Target, a RelE/ParE family type II toxin from Fimbriimonas ginsengisoli: MEFRFDDPKLELLYSTGGGPLRTKLSEAIVRQFFKVVGNIDAATDERELRALKSRRFEKLSGDLAGRYSMRLNDQFRLVFKFDDKVLVIEEIKDYHR

Starting design, a 63-residue minibinder: SEEEEEEKEFREMIKYLEEARGMDGLSDDIKELIEYALNNQDITEPNFKFVRTLYEILKRELQ

The two are predicted to dock like this:
Amino acid sequence: MEFRFDDPKLELLYSTGGGPLRTKLSEAIVRQFFKVVGNIDAATDERELRALKSRRFEKLSGDLAGRYSMRLNDQFRLVFKFDDKVLVIEEIKDYHR
Amino acid sequence: SEEEEEEKEFREMIKYLEEARGMDGLSDDIKELIEYALNNQDITEPNFKFVRTLYEILKRELQ
């Protein structure tokens, strides 16, 4: 499906494999980030993303109302929104705290 | 040669990033990315790709 990044650090990590986030995030989280964005790229629409049980696609509430997440691991989630039919990736968020 | 043209392109993009670094109103994220690029100026495939991509992002956002 169509997607873009709202965070240039994430955009550069995805498109080049490099930048400051490569050294700040664990190798395991970087691998899961590439996999989740790959899932988004390959999906026809959000229903295919919702079908990925391990990703726990979730609508968020409170301060993040209108946002969604998918699991990277037990601690981190990819946070995104929809702008029309475009998925907008906003951040990698720590949910263990 | 093709290598000489790549080096010229890389140096032109680096010059653009140096000029952009001095601009007001850049986000902290963009400033961090520029400093990263300027500290990694070896002409290797990973650094060239990073510099080119950052250059393209800046041209898009500054227009």

The site runs from Asp7 to Lys24 of the target. Pro8, Leu12 and Pro20 offer nonpolar surface, Ser15 and Thr16 lead into a loop containing Gly18 and Gly19, and Asp7, Lys9, Glu11 and Lys24 supply charges. The binder meets this site with its second and third helices. All structures and binding effects here come from computation, with none measured.

## Variant 1

Q: Is predicted binding better after T53V, or not?

A: Better, yes, and this becomes the running best. Like the threonine it replaces, Val53 in the binder's third helix rests against target Leu12 and Thr16. Exchanging a hydroxyl for a methyl probably suits the nonpolar leucine.

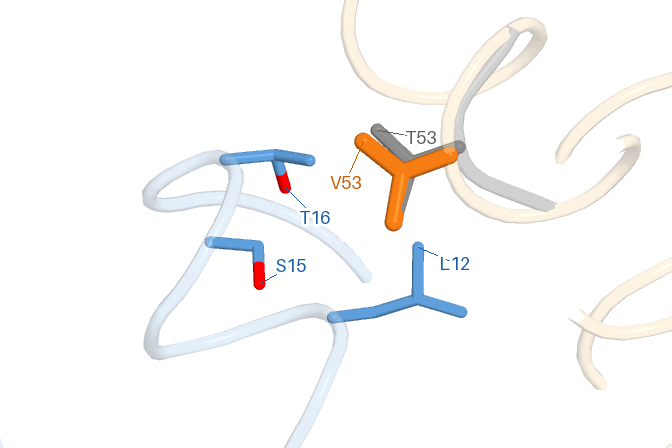
T53V beside target Leu12, Ser15 and Thr16, with the old side chain gray, the new one orange and target residues blue. In every panel, a dashed line is a polar contact in that particular model; the text counts only contacts that most of the models share.

## Variant 2

Q: Is the binder predicted to be worse after K49L than the running best?

A: No, it binds about the same, so Lys49 stays. This third-helix lysine touches target Thr16 and hydrogen-bonds to the Ser15 backbone. Leucine keeps only the Thr16 contact, suggesting that the bond is dispensable.

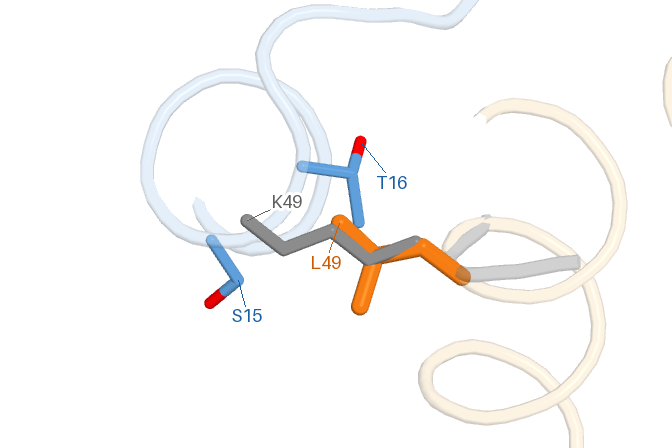
K49L with target Ser15 and Thr16.

## Variant 3

Q: Can Y36E, V53E and I57T together be regarded as beneficial for modelled engagement?

A: No, they are highly detrimental, and no reliable pose emerges. Previously, binder Tyr36 covers target Gly19 and Pro20, Val53 meets Leu12 and Thr16, and Ile57 meets Glu11 and Leu12. Making all three charged or polar plausibly spoils the packing, though their separate effects are unknown.

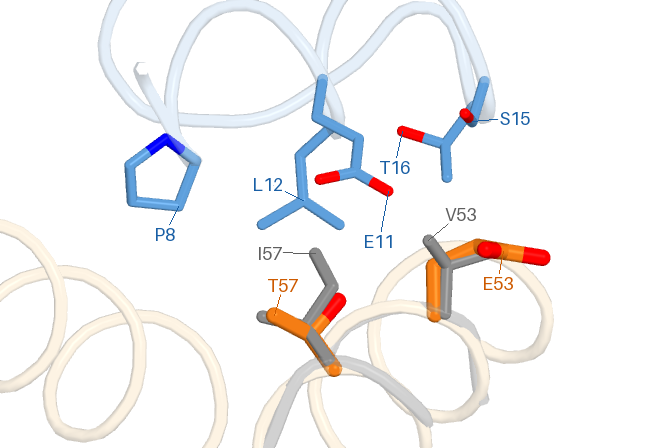
V53E and I57T laid onto the earlier pose, near target Pro8, Glu11, Leu12, Ser15 and Thr16.

## Variant 4

Q: Does K49R weaken or strengthen predicted binding?

A: Neither; it's steady, and Lys49 stays. Arginine still touches target Thr16 and moves the backbone hydrogen bond from Ser15 to Thr16. This position seems tolerant.

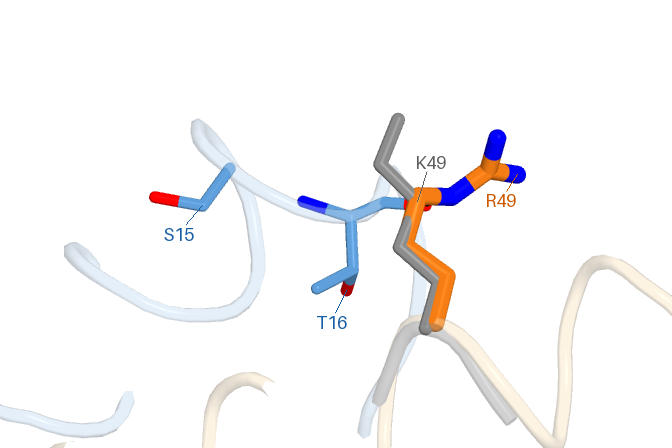
K49R with target Ser15 and Thr16.

## Variant 5

Q: Is L33V a predicted gain-of-affinity substitution?

A: Yes, affinity improves greatly, and Val33 joins Val53 in the running best. Both leucine and valine at this second-helix position touch target Pro8, Lys9, Leu12 and Pro20. Packing against Lys9 passes from binder Asp29 to Glu32, and Lys49 loses its bond to Ser15. These shifts hardly explain so large a gain, but the shorter side chain may let the helix sit more snugly.

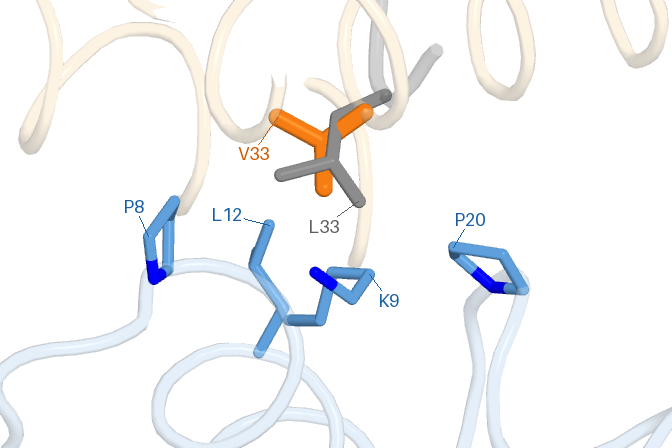
L33V among target Pro8, Lys9, Leu12 and Pro20.

## Variant 6

Q: Is computed binding better after I30Q, or not?

A: Not better; it is essentially unchanged, so Ile30 stays. Isoleucine on the second helix rests on target Pro8, which glutamine only grazes. Binder Asp29 gains contact with target Asp7, and binder Glu61 approaches the similarly charged target Glu11. Close packing at position 30 appears optional.

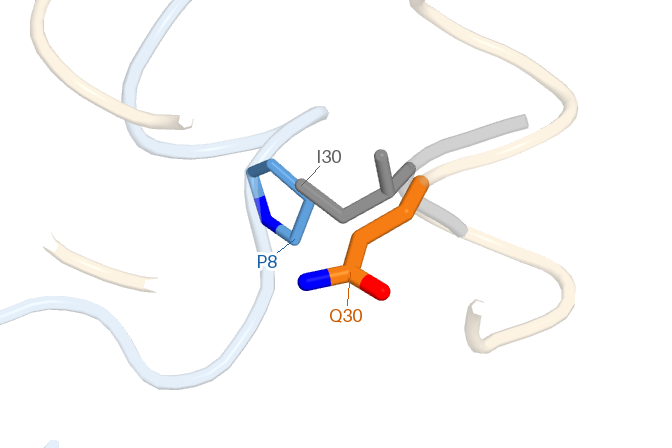
I30Q beside target Pro8.

## Variant 7

Q: Is the binder expected to be worse after D29T than the running best?

A: Yes, it binds worse. Asp29, on the second helix, touches target Pro8 and forms a salt bridge with Lys9, despite lying near the negative Asp7. Threonine only packs against Pro8 and Lys9, while binder Glu32 loses its packing on Lys9 and Val33 leaves Pro8. Giving up the bridge without a polar replacement may be the cost.

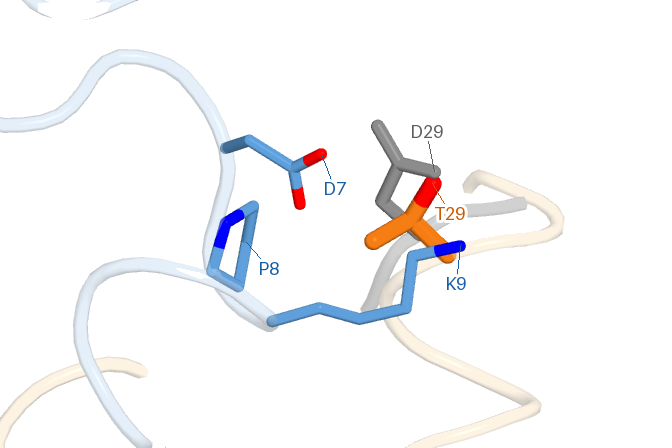
D29T with target Asp7, Pro8 and Lys9.

## Variant 8

Q: Can D29H, I30M and F50L be regarded as beneficial for predicted engagement?

A: No, the set is detrimental. His29 trades the salt bridge for a hydrogen bond to target Lys9 and touches Asp7 and Pro8. Met30 keeps the Pro8 contact. On the third helix, Phe50 spans target Leu12, Thr16, Gly18 and Gly19, whereas Leu50 reaches only Gly18. Binder Glu32 also leaves Pro20, and Leu54 leaves Leu12. Thinner packing is a plausible cause, but this variant cannot apportion it.

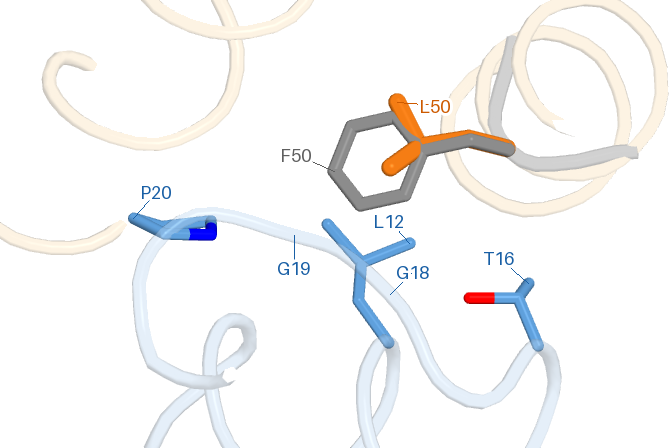
F50L with target Leu12, Thr16, Gly18, Gly19 and Pro20.

## Variant 9

Q: Does I57H weaken or strengthen modelled binding?

A: It weakens it sharply. Ile57, on the third helix, lies against target Glu11 and Leu12, while histidine touches Pro8 in a different binding pose. A polar ring seems a poor substitute for the branched hydrocarbon beside Leu12.

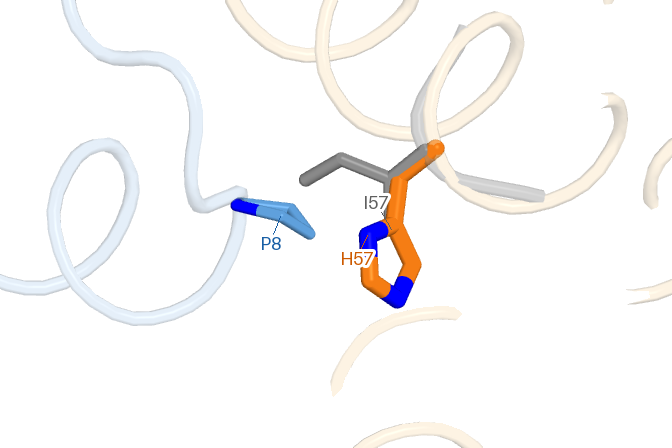
I57H near target Pro8, with the old binder laid onto the new pose.

## Variant 10

Q: Is Y36M a computed gain-of-affinity substitution?

A: No, it greatly reduces affinity. Tyr36, on the second helix, covers target Gly19 and Pro20, but methionine finds no lasting contact. Among other shifts, binder Glu32 loses its packing and salt bridge with Lys9. A flat ring probably fits the glycine and proline surface better than a flexible chain does.

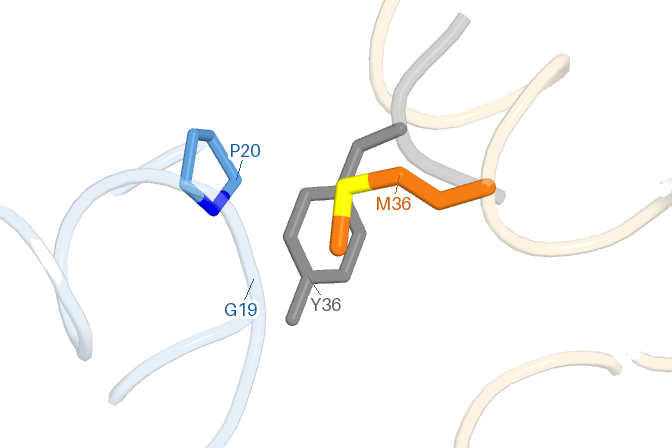
Y36M beside target Gly19 and Pro20.

## Variant 11

Q: Is predicted binding better after D29F, or not?

A: It's far worse, with no dependable pose. Phenylalanine cannot reproduce the aspartate's salt bridge to target Lys9, and its bulk may crowd Asp7 and Pro8.

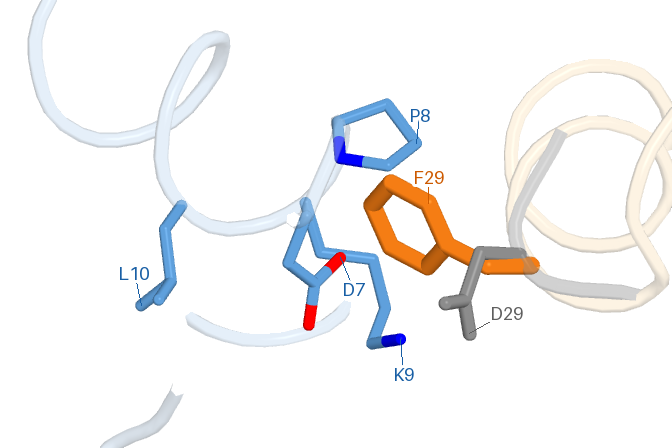
D29F laid onto the earlier pose, near target Asp7, Pro8, Lys9 and Leu10.

## Variant 12

Q: Is the binder predicted to be worse after F50L alone than the running best?

A: Yes, it binds worse. Leucine retains target Leu12 and Gly18 but gives up Thr16 and Gly19, and binder Leu54 slips off Leu12. The broad ring apparently covers the loop better. This substitution could account for the loss in variant 8.

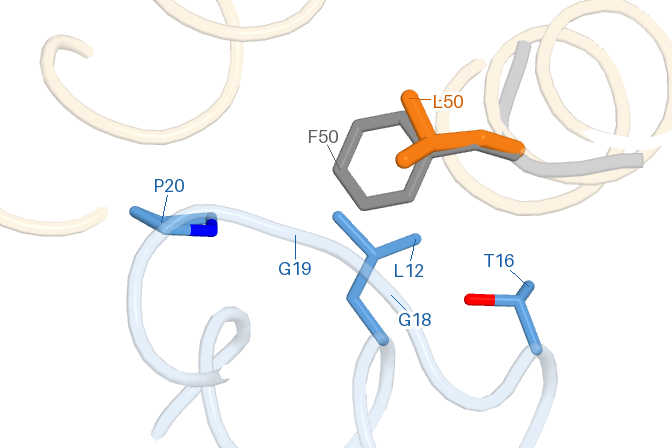
F50L with target Leu12, Thr16, Gly18, Gly19 and Pro20.

## Variant 13

Q: Can L54Y be regarded as beneficial for modelled engagement?

A: No, it is severely detrimental, leaving the pose uncertain. Leu54, on the third helix, sits against target Leu12, where a larger ring with a hydroxyl may not fit.

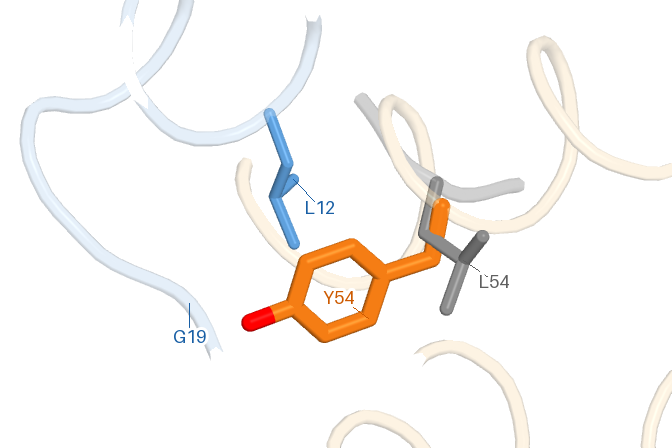
L54Y with target Leu12 and Gly19.

## Variant 14

Q: Do V33L, L38I and V53T weaken or strengthen predicted binding?

A: They weaken it greatly. Leu33 keeps the valine's partners, Thr53 keeps target Leu12 and Thr16 but drops Ser15, and binder position 38 makes no stable contact either way. Binder Pro46 gains contact with the glycine loop, but salt bridges from Glu32 to target Lys24 and Arg60 to target Glu11 vanish. Undoing both earlier gains is the likely cause, although L38I is not tested alone.

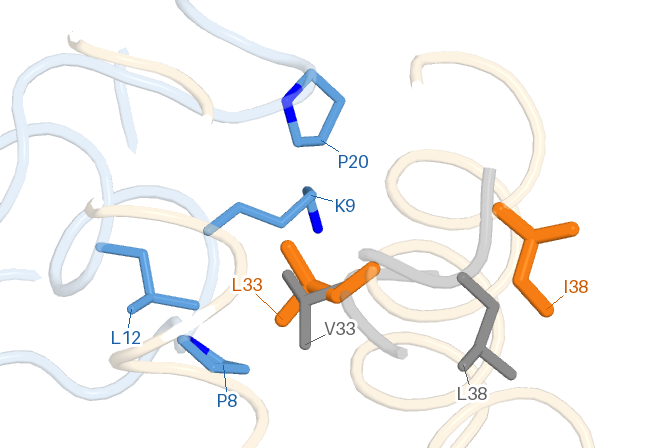
V33L and L38I, with target Pro8, Lys9, Leu12 and Pro20.

## Variant 15

Q: Do D29R, V33F and F50H add up to a predicted gain of affinity?

A: No, they reduce affinity steeply, and no trustworthy pose results. Arginine would put positive charge by target Lys9, the aspartate's partner. Phenylalanine adds bulk where valine nestles among Pro8, Leu12 and Pro20, and histidine makes the ring over the glycine loop smaller and more polar. Any of these could contribute.

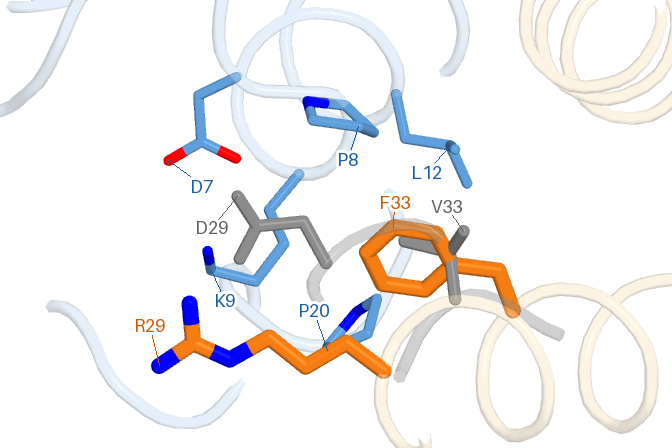
V33F and D29R with target Asp7, Pro8, Lys9, Leu12 and Pro20.

## Variant 16

Q: Is computed binding better after F50Y, or not?

A: Not better; it is about the same, and Phe50 stays. Tyrosine keeps target Leu12, Gly18 and Gly19, though it loses Thr16 and binder Glu32 loses its bridge to Lys9. Retaining the six-membered aromatic ring seems sufficient.

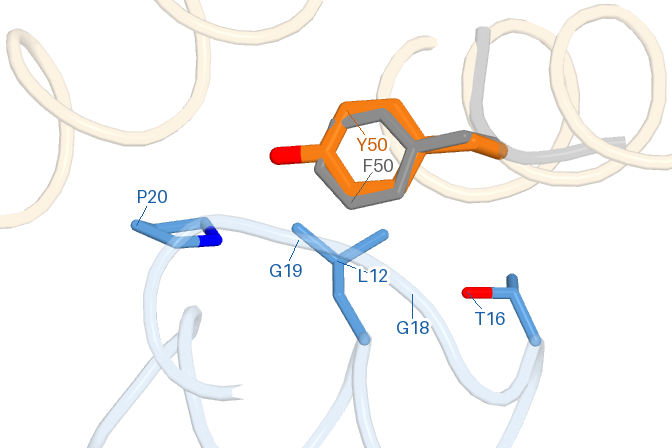
F50Y with target Leu12, Thr16, Gly18, Gly19 and Pro20.

## Variant 17

Q: Is the binder expected to be worse after E12R, V33L and V53T than the running best?

A: Yes, it binds far worse. Binder position 12, on the first helix, has no persistent target contact before or after. Leu33 touches the same residues as valine, Thr53 drops target Ser15, and packing on Lys9 returns from binder Glu32 to Asp29. The reversals shared with variant 14 again suggest that the valines matter.

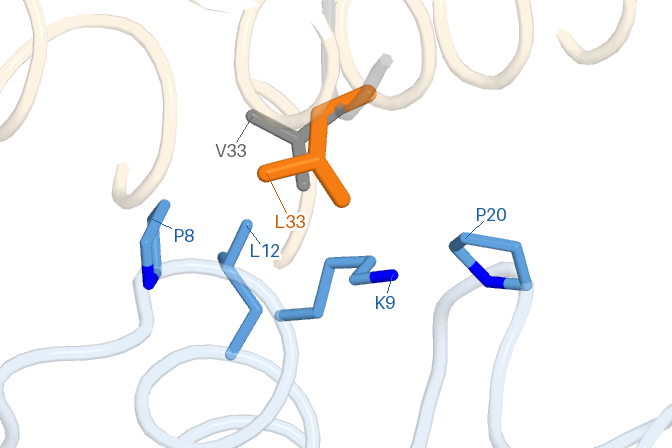
V33L among target Pro8, Lys9, Leu12 and Pro20.

## Variant 18

Q: Can I30V, F50M and L54I be regarded as beneficial for predicted engagement?

A: No, they are strongly detrimental. Val30 only brushes target Pro8, Met50 keeps Leu12 but abandons Thr16 and the glycines, and Ile54 still meets Leu12. Binder Ile57 shifts from Leu12 toward Pro8, and Glu32 leaves Pro20. Uncovering the loop may contribute, as with F50L, but no substitution is isolated here.

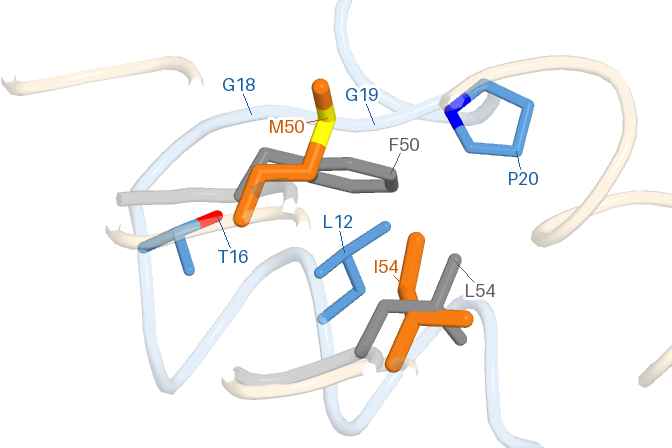
F50M and L54I with target Leu12, Thr16, Gly18, Gly19 and Pro20.

## Variant 19

Q: Do D29S, I30Q and K49L weaken or strengthen modelled binding?

A: They strengthen it, and all three enter the running best. Ser29 still touches target Pro8 and replaces the salt bridge with hydrogen bonds to Asp7 and Lys9. Gln30 only skims Pro8, Leu49 keeps Thr16, and binder Glu61 nears the negative target Glu11. Serine may help by removing repulsion from Asp7 while making polar bonds that Thr29 lacks. I30Q and K49L are each neutral alone, but D29S is never tested separately, so the gain belongs to the combination.

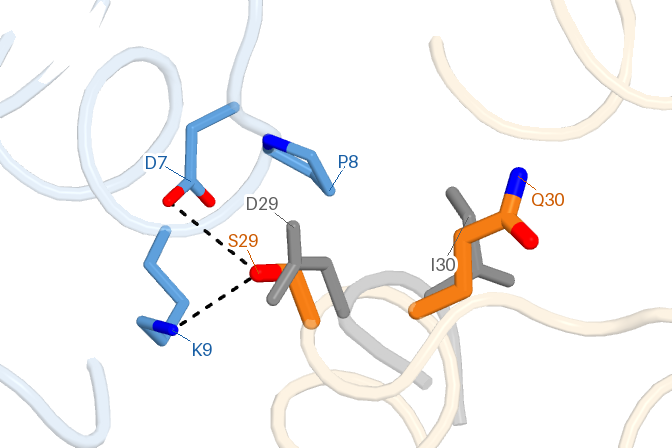
D29S and I30Q with target Asp7, Pro8 and Lys9.

## What the target wants

Variant 19 is the best overall. It carries D29S, I30Q, L33V, K49L and T53V, has a confidently modelled interface, and is predicted to bind far better than the starting design.

Final design: SEEEEEEKEFREMIKYLEEARGMDGLSDSQKEVIEYALNNQDITEPNFLFVRVLYEILKRELQ

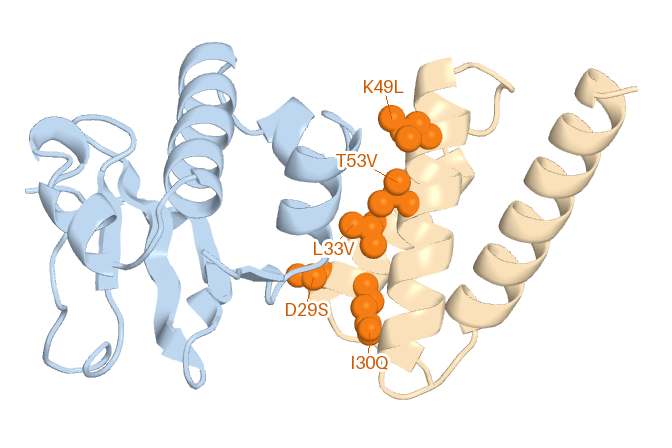
The final complex, with the target pale blue, the binder pale orange and side chains that differ from the start as orange spheres.

The predictions favor a compact nonpolar core around target Leu12, with valine at binder positions 33 and 53, leucine at 54 and isoleucine at 57. They also favor aromatic rings over the target's Gly18 to Pro20 stretch: tyrosine at 36, and phenylalanine or tyrosine at 50.

Around that core, the best model places a small hydrogen-bonding serine at 29, beside target Asp7 and Lys9. Binder Glu32 pairs with Lys9 and Lys24, and Arg60 with Glu11, although neither is varied here. Positions 30 and 49 appear more forgiving.

The predictions argue against replacing either ring with an aliphatic chain, lengthening Val33 to leucine, putting threonine or phenylalanine at 29, and bringing polar or bulky side chains into the core at 53, 54 or 57.